The target is a DUF4145 domain-containing protein from Lactobacillales, and the sequence here may be just one domain of it. Its binding site is mostly helical, with a short loop, and mixes charged and nonpolar side chains. The binder is a 92-residue minibinder.

Target sequence: MGLDEIAGVGYRKSIEFLIKSYVIREHPDKKDQVESMFLGNVIKDDLTDIPRVQSLAQAAVWIGNDETHFTRIHDDKDIRDMKSFLEAAALFISANLKADEAAEFTASPES

Starting binder: SRIERQISVQLKSVRDDDYIDLLDLVRLLVKLAANGPQYESDFPVVFKKAKELGISYDELKEFLKALSKGSVFSEKEREGARKAIKIVEKNQ

This is the structural model for those sequences.
């Protein structure tokens, strides 16, 4: 067991938290449902409004399944590809959340 | 309870979902082990799915060990991972 597995599991946890938090913020009524769902289903069902992020996250899930453990023959590329996809999705989601926050502020007279 | 509902939903999803990956199974095992000994009898549901996906007991343990050492995980999650490793070893 190597440090790449620890990093991969940790990054997967972080992006799962970010994606689920984003969906729950947009749809608070889905909180219990989304918290119970596996990440792949959240991506498929609940990111249809931001398809670039949906695609990035889906690719990361695909690479992270059997691909990650099958490609552990000393090729760091697949682990780094997963990290890169997850990092890109996290940056994109964070930017979208900031944009939504700004739009809500400028639309609300009660700030 | 909310945890019981989450576990029930995820165990059902394990049987039917083509979007489940190794890390989903590892994290479900941690959740089962962390939330009481009554869930140990549910581990075979996860083992069956792992076999269908070509995931060995050794691979499950490898990622459980990684989770148990990750500082980003809570102590409950790390302890759950250590318990899950023991349960996997008993069923191997």
């Amino acid at each position: 067991m190597g440090l790449d597995e620890i990093a991969g599991v940790g990054y997967r946890k972080s992006i799962e938290f970010l994606i689920k938090s984003y969906v729950i913020r947009e749809h608070p009524d889905k909180k219990d449902q989304v918290e119970s769902m596996f990440l792949g289903n959240v991506i498929k069902d609940d990111l249809t409004d931001i398809p670039r992020v949906q695609s990035l996250a889906q690719a990361a899930v695909w690479i992270g399944n059997d691909e990650t453990h099958f490609t552990r023959i000393h090729d760091d590329k697949d682990i780094r590809d997963m990290k890169s996809f997850l990092e890109a999705a996290a940056l994109f989601i964070s930017a979208n959340l900031k944009a939504d926050e700004a739009a809500e502020f400028t639309a609300s007279p009660e700030s | 309870s909310r945890i019981e509902r989450q576990i029930s939903v995820q165990l059902k999803s394990v049987r039917d979902d083509d979007y489940i990956d190794l890390l989903d199974l590892v994290r479900l095992l941690v959740k089962l082990a962390a939330n009481g000994p009554q869930y140990e009898s549910d581990f075979p549901v996860v083992f069956k799915k792992a076999k269908e996906l070509g995931i060995s007991y050794d691979e499950l343990k490898e990622f459980l060990k990684a989770l148990s050492k990750g500082s980003v995980f809570s102590e409950k999650e790390r302890e759950g991972a250590r318990k899950a490793i023991k349960i996997v070893e008993k069923n191997q």

All structures and binding effects here are computed predictions, not experimental findings. Changed residues always belong to the binder, and the residues they touch belong to the target. Each variant is built on the current lead, initially the starting binder.

## Variant 1: positions 21 and 73

Asp21→Tyr comes with Phe73→Val, both in loops. Asp21 forms a salt bridge with Arg12 and touches Asn65, while Phe73 rests on Val9 and Lys13. With these changes, the current lead is predicted to remain the better binder. The variant finds no reliable placement, perhaps because it gives up both a charge pair and nonpolar surface.

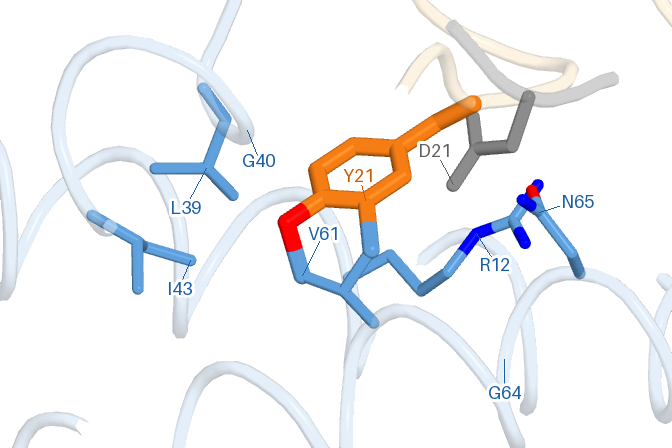
Asp21→Tyr near target Arg12, Val61 and Asn65, with the old side chain gray, the new one orange and target residues blue. Only one of the repeated predictions is pictured each time, with dashes for its possible hydrogen bonds; the description keeps to bonds found in a majority of the models.

## Variant 2: position 27

Arg27→Glu reverses a charge in helix 2 that pairs with Glu16. Under this variant, the predicted interaction is favoured, and it becomes the current lead. Glu27 pairs with Lys13 instead, though it sits near the like-charged Glu16. The new pairing may explain the gain.

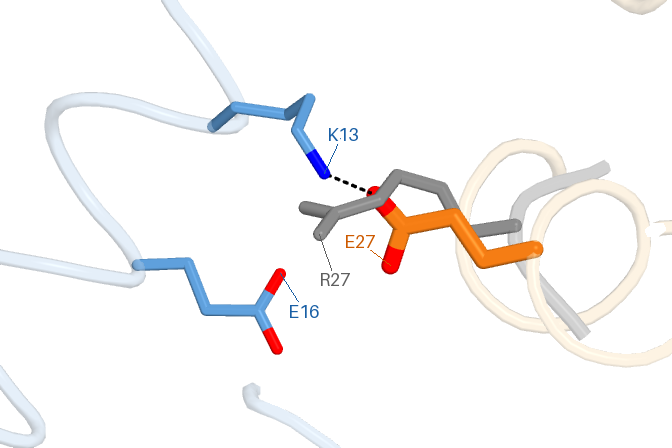
Arg27→Glu with target Lys13 and Glu16.

## Variant 3: positions 21 and 55

Asp21→Ser replaces the partner of Arg12, and Ile55→Ser replaces a loop residue lying against His69. Due to these changes, the modelled interaction is severely undermined. No dependable pose emerges. Serine supplies neither the charge nor the nonpolar bulk, and either loss could matter.

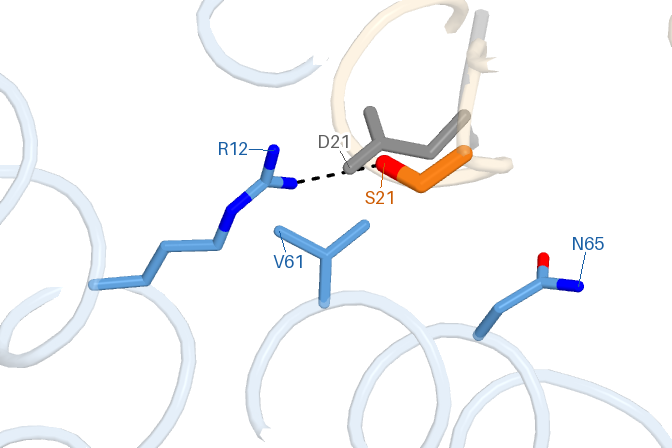
Asp21→Ser with target Arg12, Val61 and Asn65.

## Variant 4: position 63

Phe63→Tyr adds a hydroxyl to a helix 4 ring touching Val9 and Thr68. This basically leaves predicted binding as it was, so the current lead stays. Tyr63 meets Glu5 and Val9, suggesting that either ring can cover this patch.

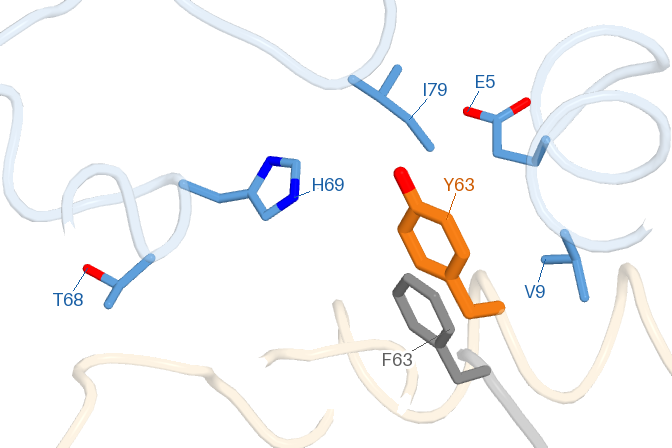
Phe63→Tyr with target Glu5, Val9 and Thr68.

## Variant 5: positions 27 and 54

Glu27→Met replaces the partner of Lys13, and Gly54→Thr alters a loop position with no lasting target contact. With both in place, the variant is predicted to roughly match the current lead, which is retained. Neither new residue holds a contact, so the Lys13 pairing looks dispensable. Perhaps removing arginine matters more in variant 2 than adding glutamate.

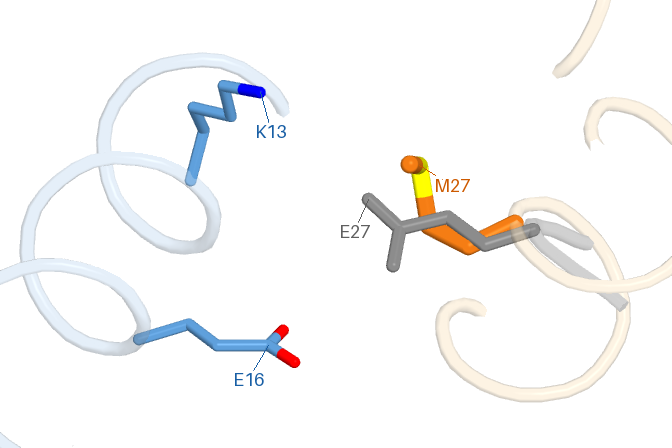
Glu27→Met with target Lys13 and Glu16.

## Variant 6: positions 13 and 59

Ser13→Lys, in helix 1, accompanies Glu59→Phe, in helix 4. The old residues touch Phe38 and His69, respectively. Under this variant, the computed interaction is strongly disfavoured. Its placement is uncertain; either larger side chain might crowd the interface.

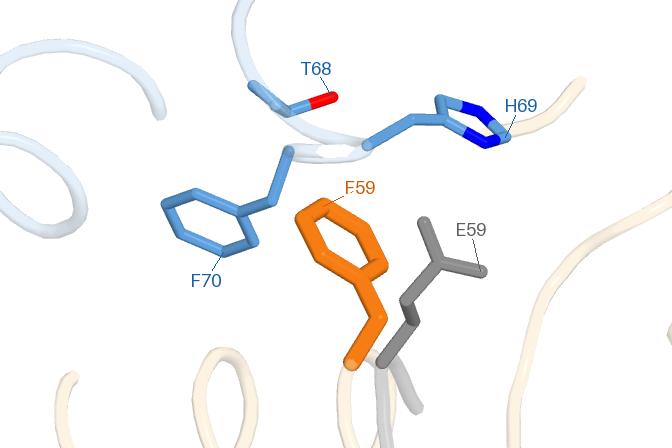
Glu59→Phe, laid onto the earlier design's pose, with target Thr68, His69 and Phe70.

## Variant 7: positions 23 and 66

Leu23→Tyr, in helix 2, joins Ala66→Lys, in helix 4. Leu23 touches Val9 and Arg12, and Ala66 touches Glu5 and Ile6. Due to this pair, the predicted interaction is greatly reinforced, making it the current lead.

Tyr23 lies against Arg12 and Lys13, and Lys66 against Glu5 and Val9. Binder Val72 gains contact with Gly10 and Lys13, while binder Glu27 loses its salt bridge. An aromatic face suits long basic side chains, and lysine suits an acidic neighbour, so both changes may contribute.

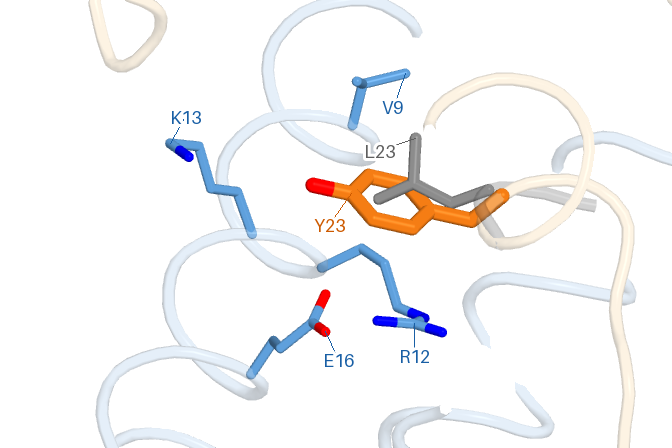
Leu23→Tyr with target Val9, Arg12, Lys13 and Glu16.

## Variant 8: positions 20 and 21

Ile20→Val shortens a loop residue resting on Phe38, and Asp21→Glu lengthens the partner of Arg12. Together they reduce predicted binding. Val20 still touches Phe38, and Glu21 keeps the salt bridge and hydrogen-bonds to Asn65. However, binder Tyr19 loses its packing against Asn41 and Lys44, suggesting that this loop is sensitive to side-chain length.

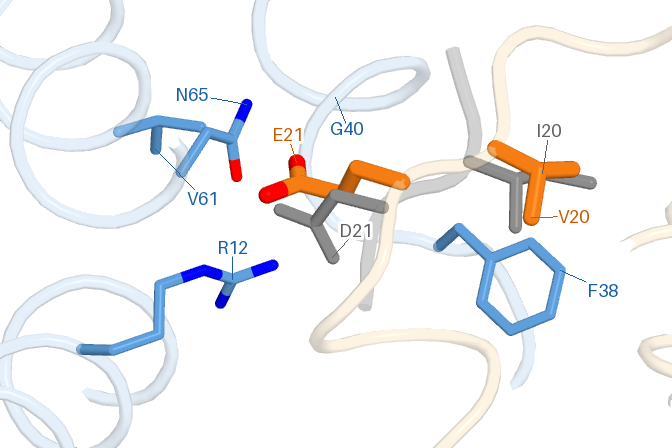
Ile20→Val and Asp21→Glu with target Arg12, Phe38 and Asn65.

## Variant 9: positions 21 and 59

Asp21→Thr replaces the acid facing Arg12, and Glu59→Asp shortens a residue that only grazes His69 and Phe70. The current lead is predicted to be the better binder by far. Thr21 keeps only Asn65, and Asp59 holds no contact. The lost salt bridge is the likelier cause, though it is not tested alone.

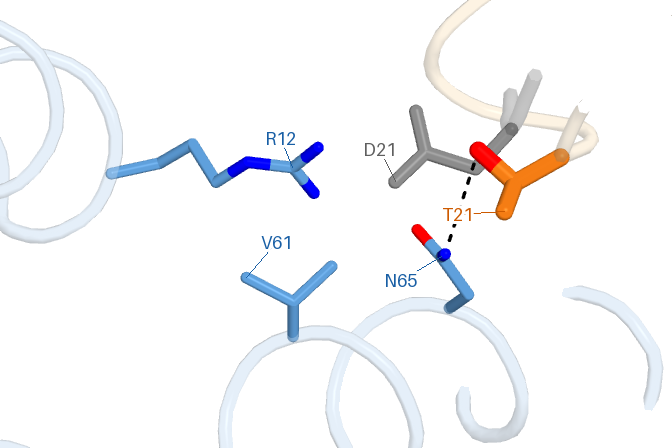
Asp21→Thr with target Arg12, Val61 and Asn65.

## Variant 10: position 20

Ile20→Leu moves a branch in the side chain touching Phe38. Under this variant, the modelled interaction is strongly disfavoured. Leu20 still reaches Phe38, but binder Tyr19 loses Gly40 and Asn41, and binder Tyr23 loses Lys13. Isoleucine's particular shape probably helps position its neighbours.

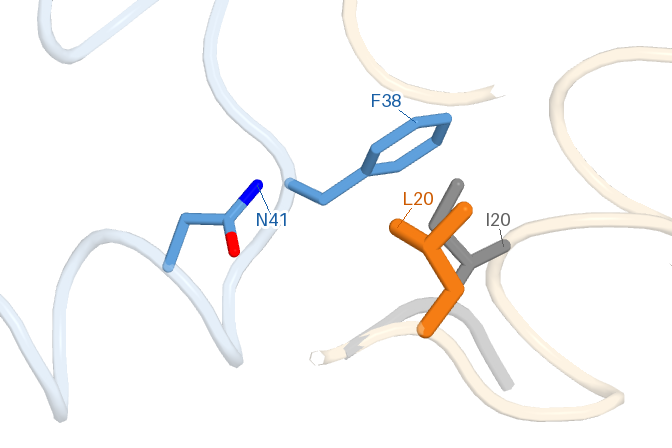
Ile20→Leu with target Phe38 and Asn41.

## Variant 11: positions 21 and 72

Asp21→Asn neutralizes the partner of Arg12, and Val72→Glu charges a loop residue touching Gly10 and Lys13. Due to these changes, the predicted interaction is badly undermined. The binder shifts. Asn21 hydrogen-bonds to Asn65 and Glu72 to the Gly10 backbone, but these bonds apparently cannot replace the Arg12 salt bridge and the packing against Lys13.

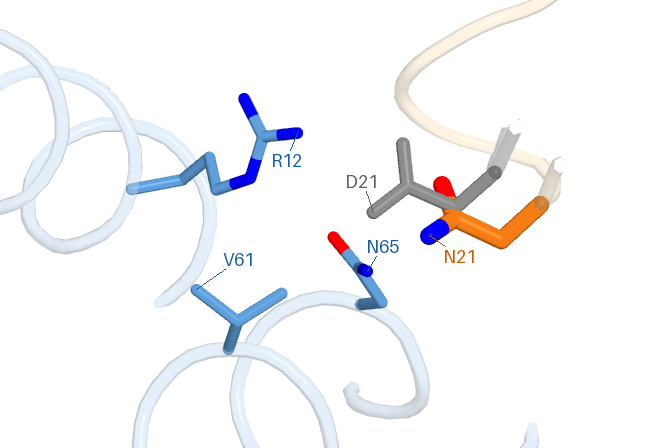
Asp21→Asn with target Arg12, Val61 and Asn65.

## Variant 12: positions 23 and 69

Tyr23→Gln replaces the ring against Arg12 and Lys13, and Lys69→Glu reverses a helix 4 charge beside Ile6. What this does is reduce predicted binding. Gln23 touches Val9 and Arg12 but misses Lys13, and Glu69 keeps no contact. Either loss of packing could be responsible.

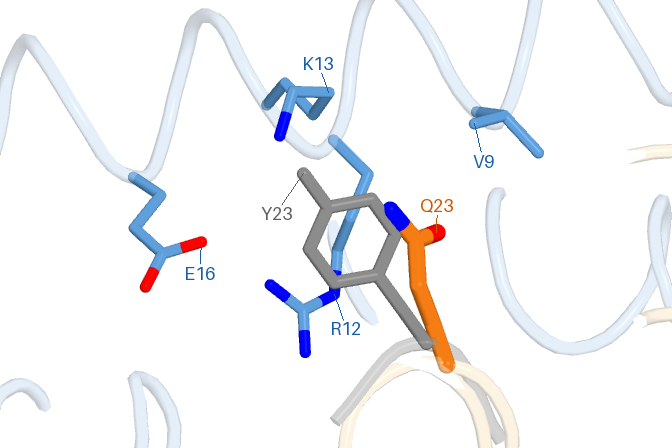
Tyr23→Gln with target Val9, Arg12, Lys13 and Glu16.

## Variant 13: positions 6 and 63

Gln6→Tyr, in helix 1, is paired with Phe63→Tyr. Gln6 just brushes Glu35 and Ser36, while Phe63 touches Val9 and Thr68. The variant is predicted to outperform the current lead, and takes its place.

Tyr6 sits against Glu35 and Ser36 and hydrogen-bonds to Glu35; Tyr63 keeps the old contacts. Since Phe63→Tyr alone makes little difference in variant 4, Tyr6 is the likelier source of the gain, although the background differs.

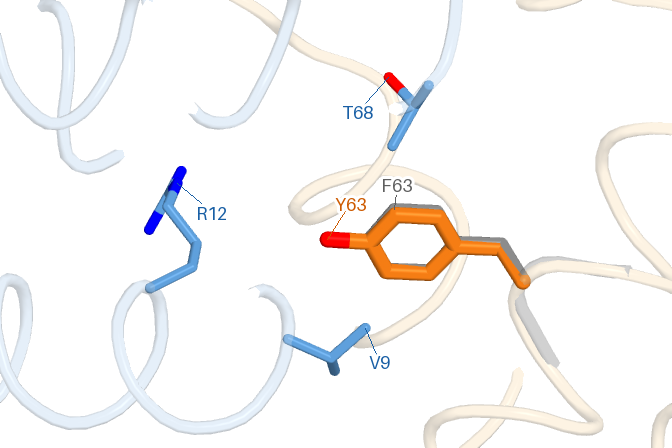
Phe63→Tyr with target Val9, Arg12 and Thr68.

## Variant 14: positions 19 and 23

Tyr19→Trp enlarges a loop ring covering Gly40, Asn41 and Lys44. Tyr23→Asp replaces the ring now spanning Val9, Arg12 and Lys13. Under this variant, the computed interaction is heavily disfavoured. Trp19 trades Asn41 for Gln58, and Asp23 touches only Arg12, forming a salt bridge. That charge pair may be a poor substitute for broad packing, though Trp19 could also contribute.

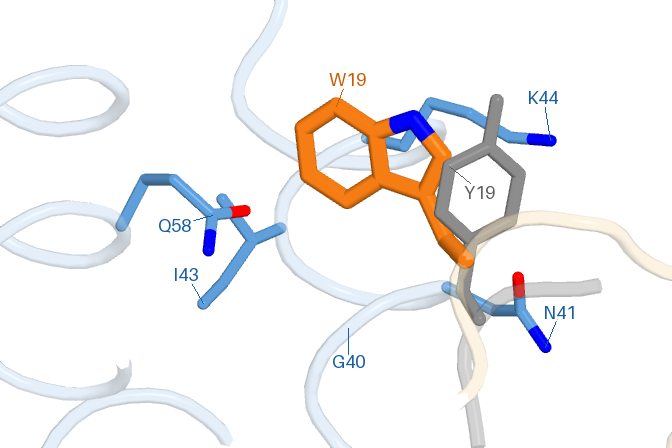
Tyr19→Trp with target Gly40, Asn41, Lys44 and Gln58.

## Variant 15: positions 28 and 77

Leu28→Arg alters a helix 2 residue at the edge of Phe38, and Glu77→Arg reverses a helix 5 charge paired with Lys13. Due to these changes, the predicted interaction is severely undermined. No convincing pose appears. Arg77 may repel Lys13, and Arg28 may disturb the binder's own packing.

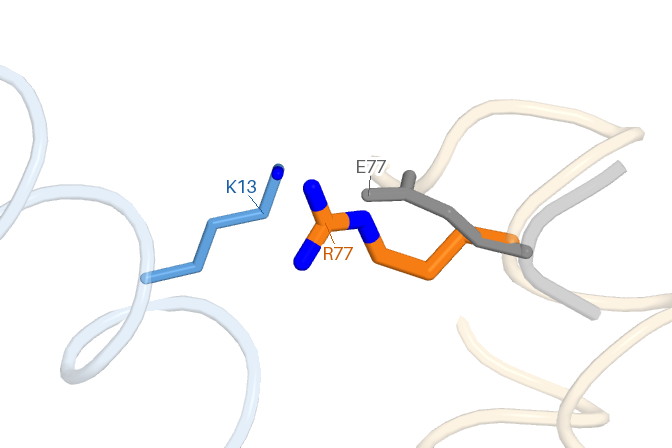
Glu77→Arg, laid onto the earlier design's pose, with target Lys13.

## Variant 16: positions 6 and 73

Tyr6→Lys replaces the ring on Glu35 and Ser36, and Phe73→Val replaces the one on Val9 and Lys13. The effect is to reduce predicted binding. Lys6 keeps only Ser36, forming no salt bridge with Glu35, and Val73 keeps only Lys13. Both appear to cover less of the target.

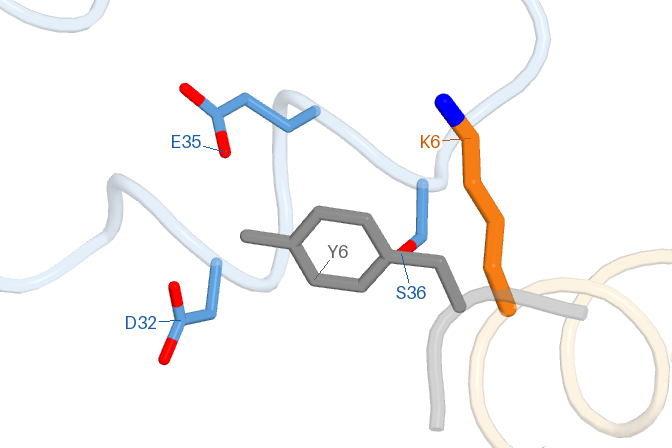
Tyr6→Lys with target Asp32, Glu35 and Ser36.

## Variant 17: position 23

Tyr23→Lys puts a positive charge in place of the ring spanning Val9, Arg12 and Lys13. With this change, the current lead is predicted to remain much the better binder. The variant adopts a different pose, with Lys23 pairing with Glu16 near the like-charged Lys20. Losing the ring and facing two basic residues probably both disfavour the original placement.

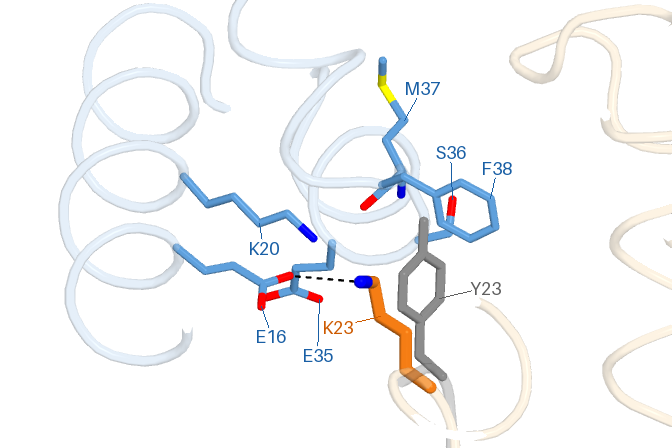
Tyr23→Lys, with the old binder laid onto the new pose, near target Glu16, Lys20 and Phe38.

## The resulting design

The best design overall is variant 13, carrying Gln6→Tyr, Leu23→Tyr, Arg27→Glu, Phe63→Tyr and Ala66→Lys. It is predicted to bind far better than the starting binder, with a confidently modelled interface.

Final binder: SRIERYISVQLKSVRDDDYIDLYDLVELLVKLAANGPQYESDFPVVFKKAKELGISYDELKEYLKKLSKGSVFSEKEREGARKAIKIVEKNQ

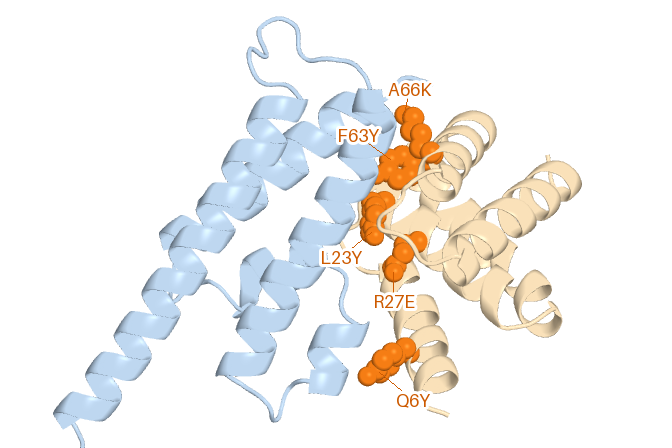
The final complex, with the target pale blue, the binder pale orange and side chains that differ from the start as orange spheres.

## What this target wants

Around target Val9, Arg12 and Lys13, the predictions favour aromatic cover from binder Tyr23, Phe73 and either tyrosine or phenylalanine at 63. Charged partners surround this patch: binder Asp21 and Asp24 pair with Arg12, Glu77 with Lys13, and Lys66 with Glu5. Binder position 27 accepts glutamate or methionine.

Around target Phe38, the predictions favour isoleucine at binder position 20, with Tyr19 beside it covering Gly40, Asn41 and Lys44. Binder Tyr6 adds packing and a hydrogen bond at target Glu35.

The clearest changes to avoid, each tested alone, are Ile20→Leu and Tyr23→Lys. Paired changes also argue, less directly, against replacing binder Asp21, shrinking Phe73, swapping Tyr6 or Tyr23 for nonaromatic side chains, or facing target Lys13 with a positive charge.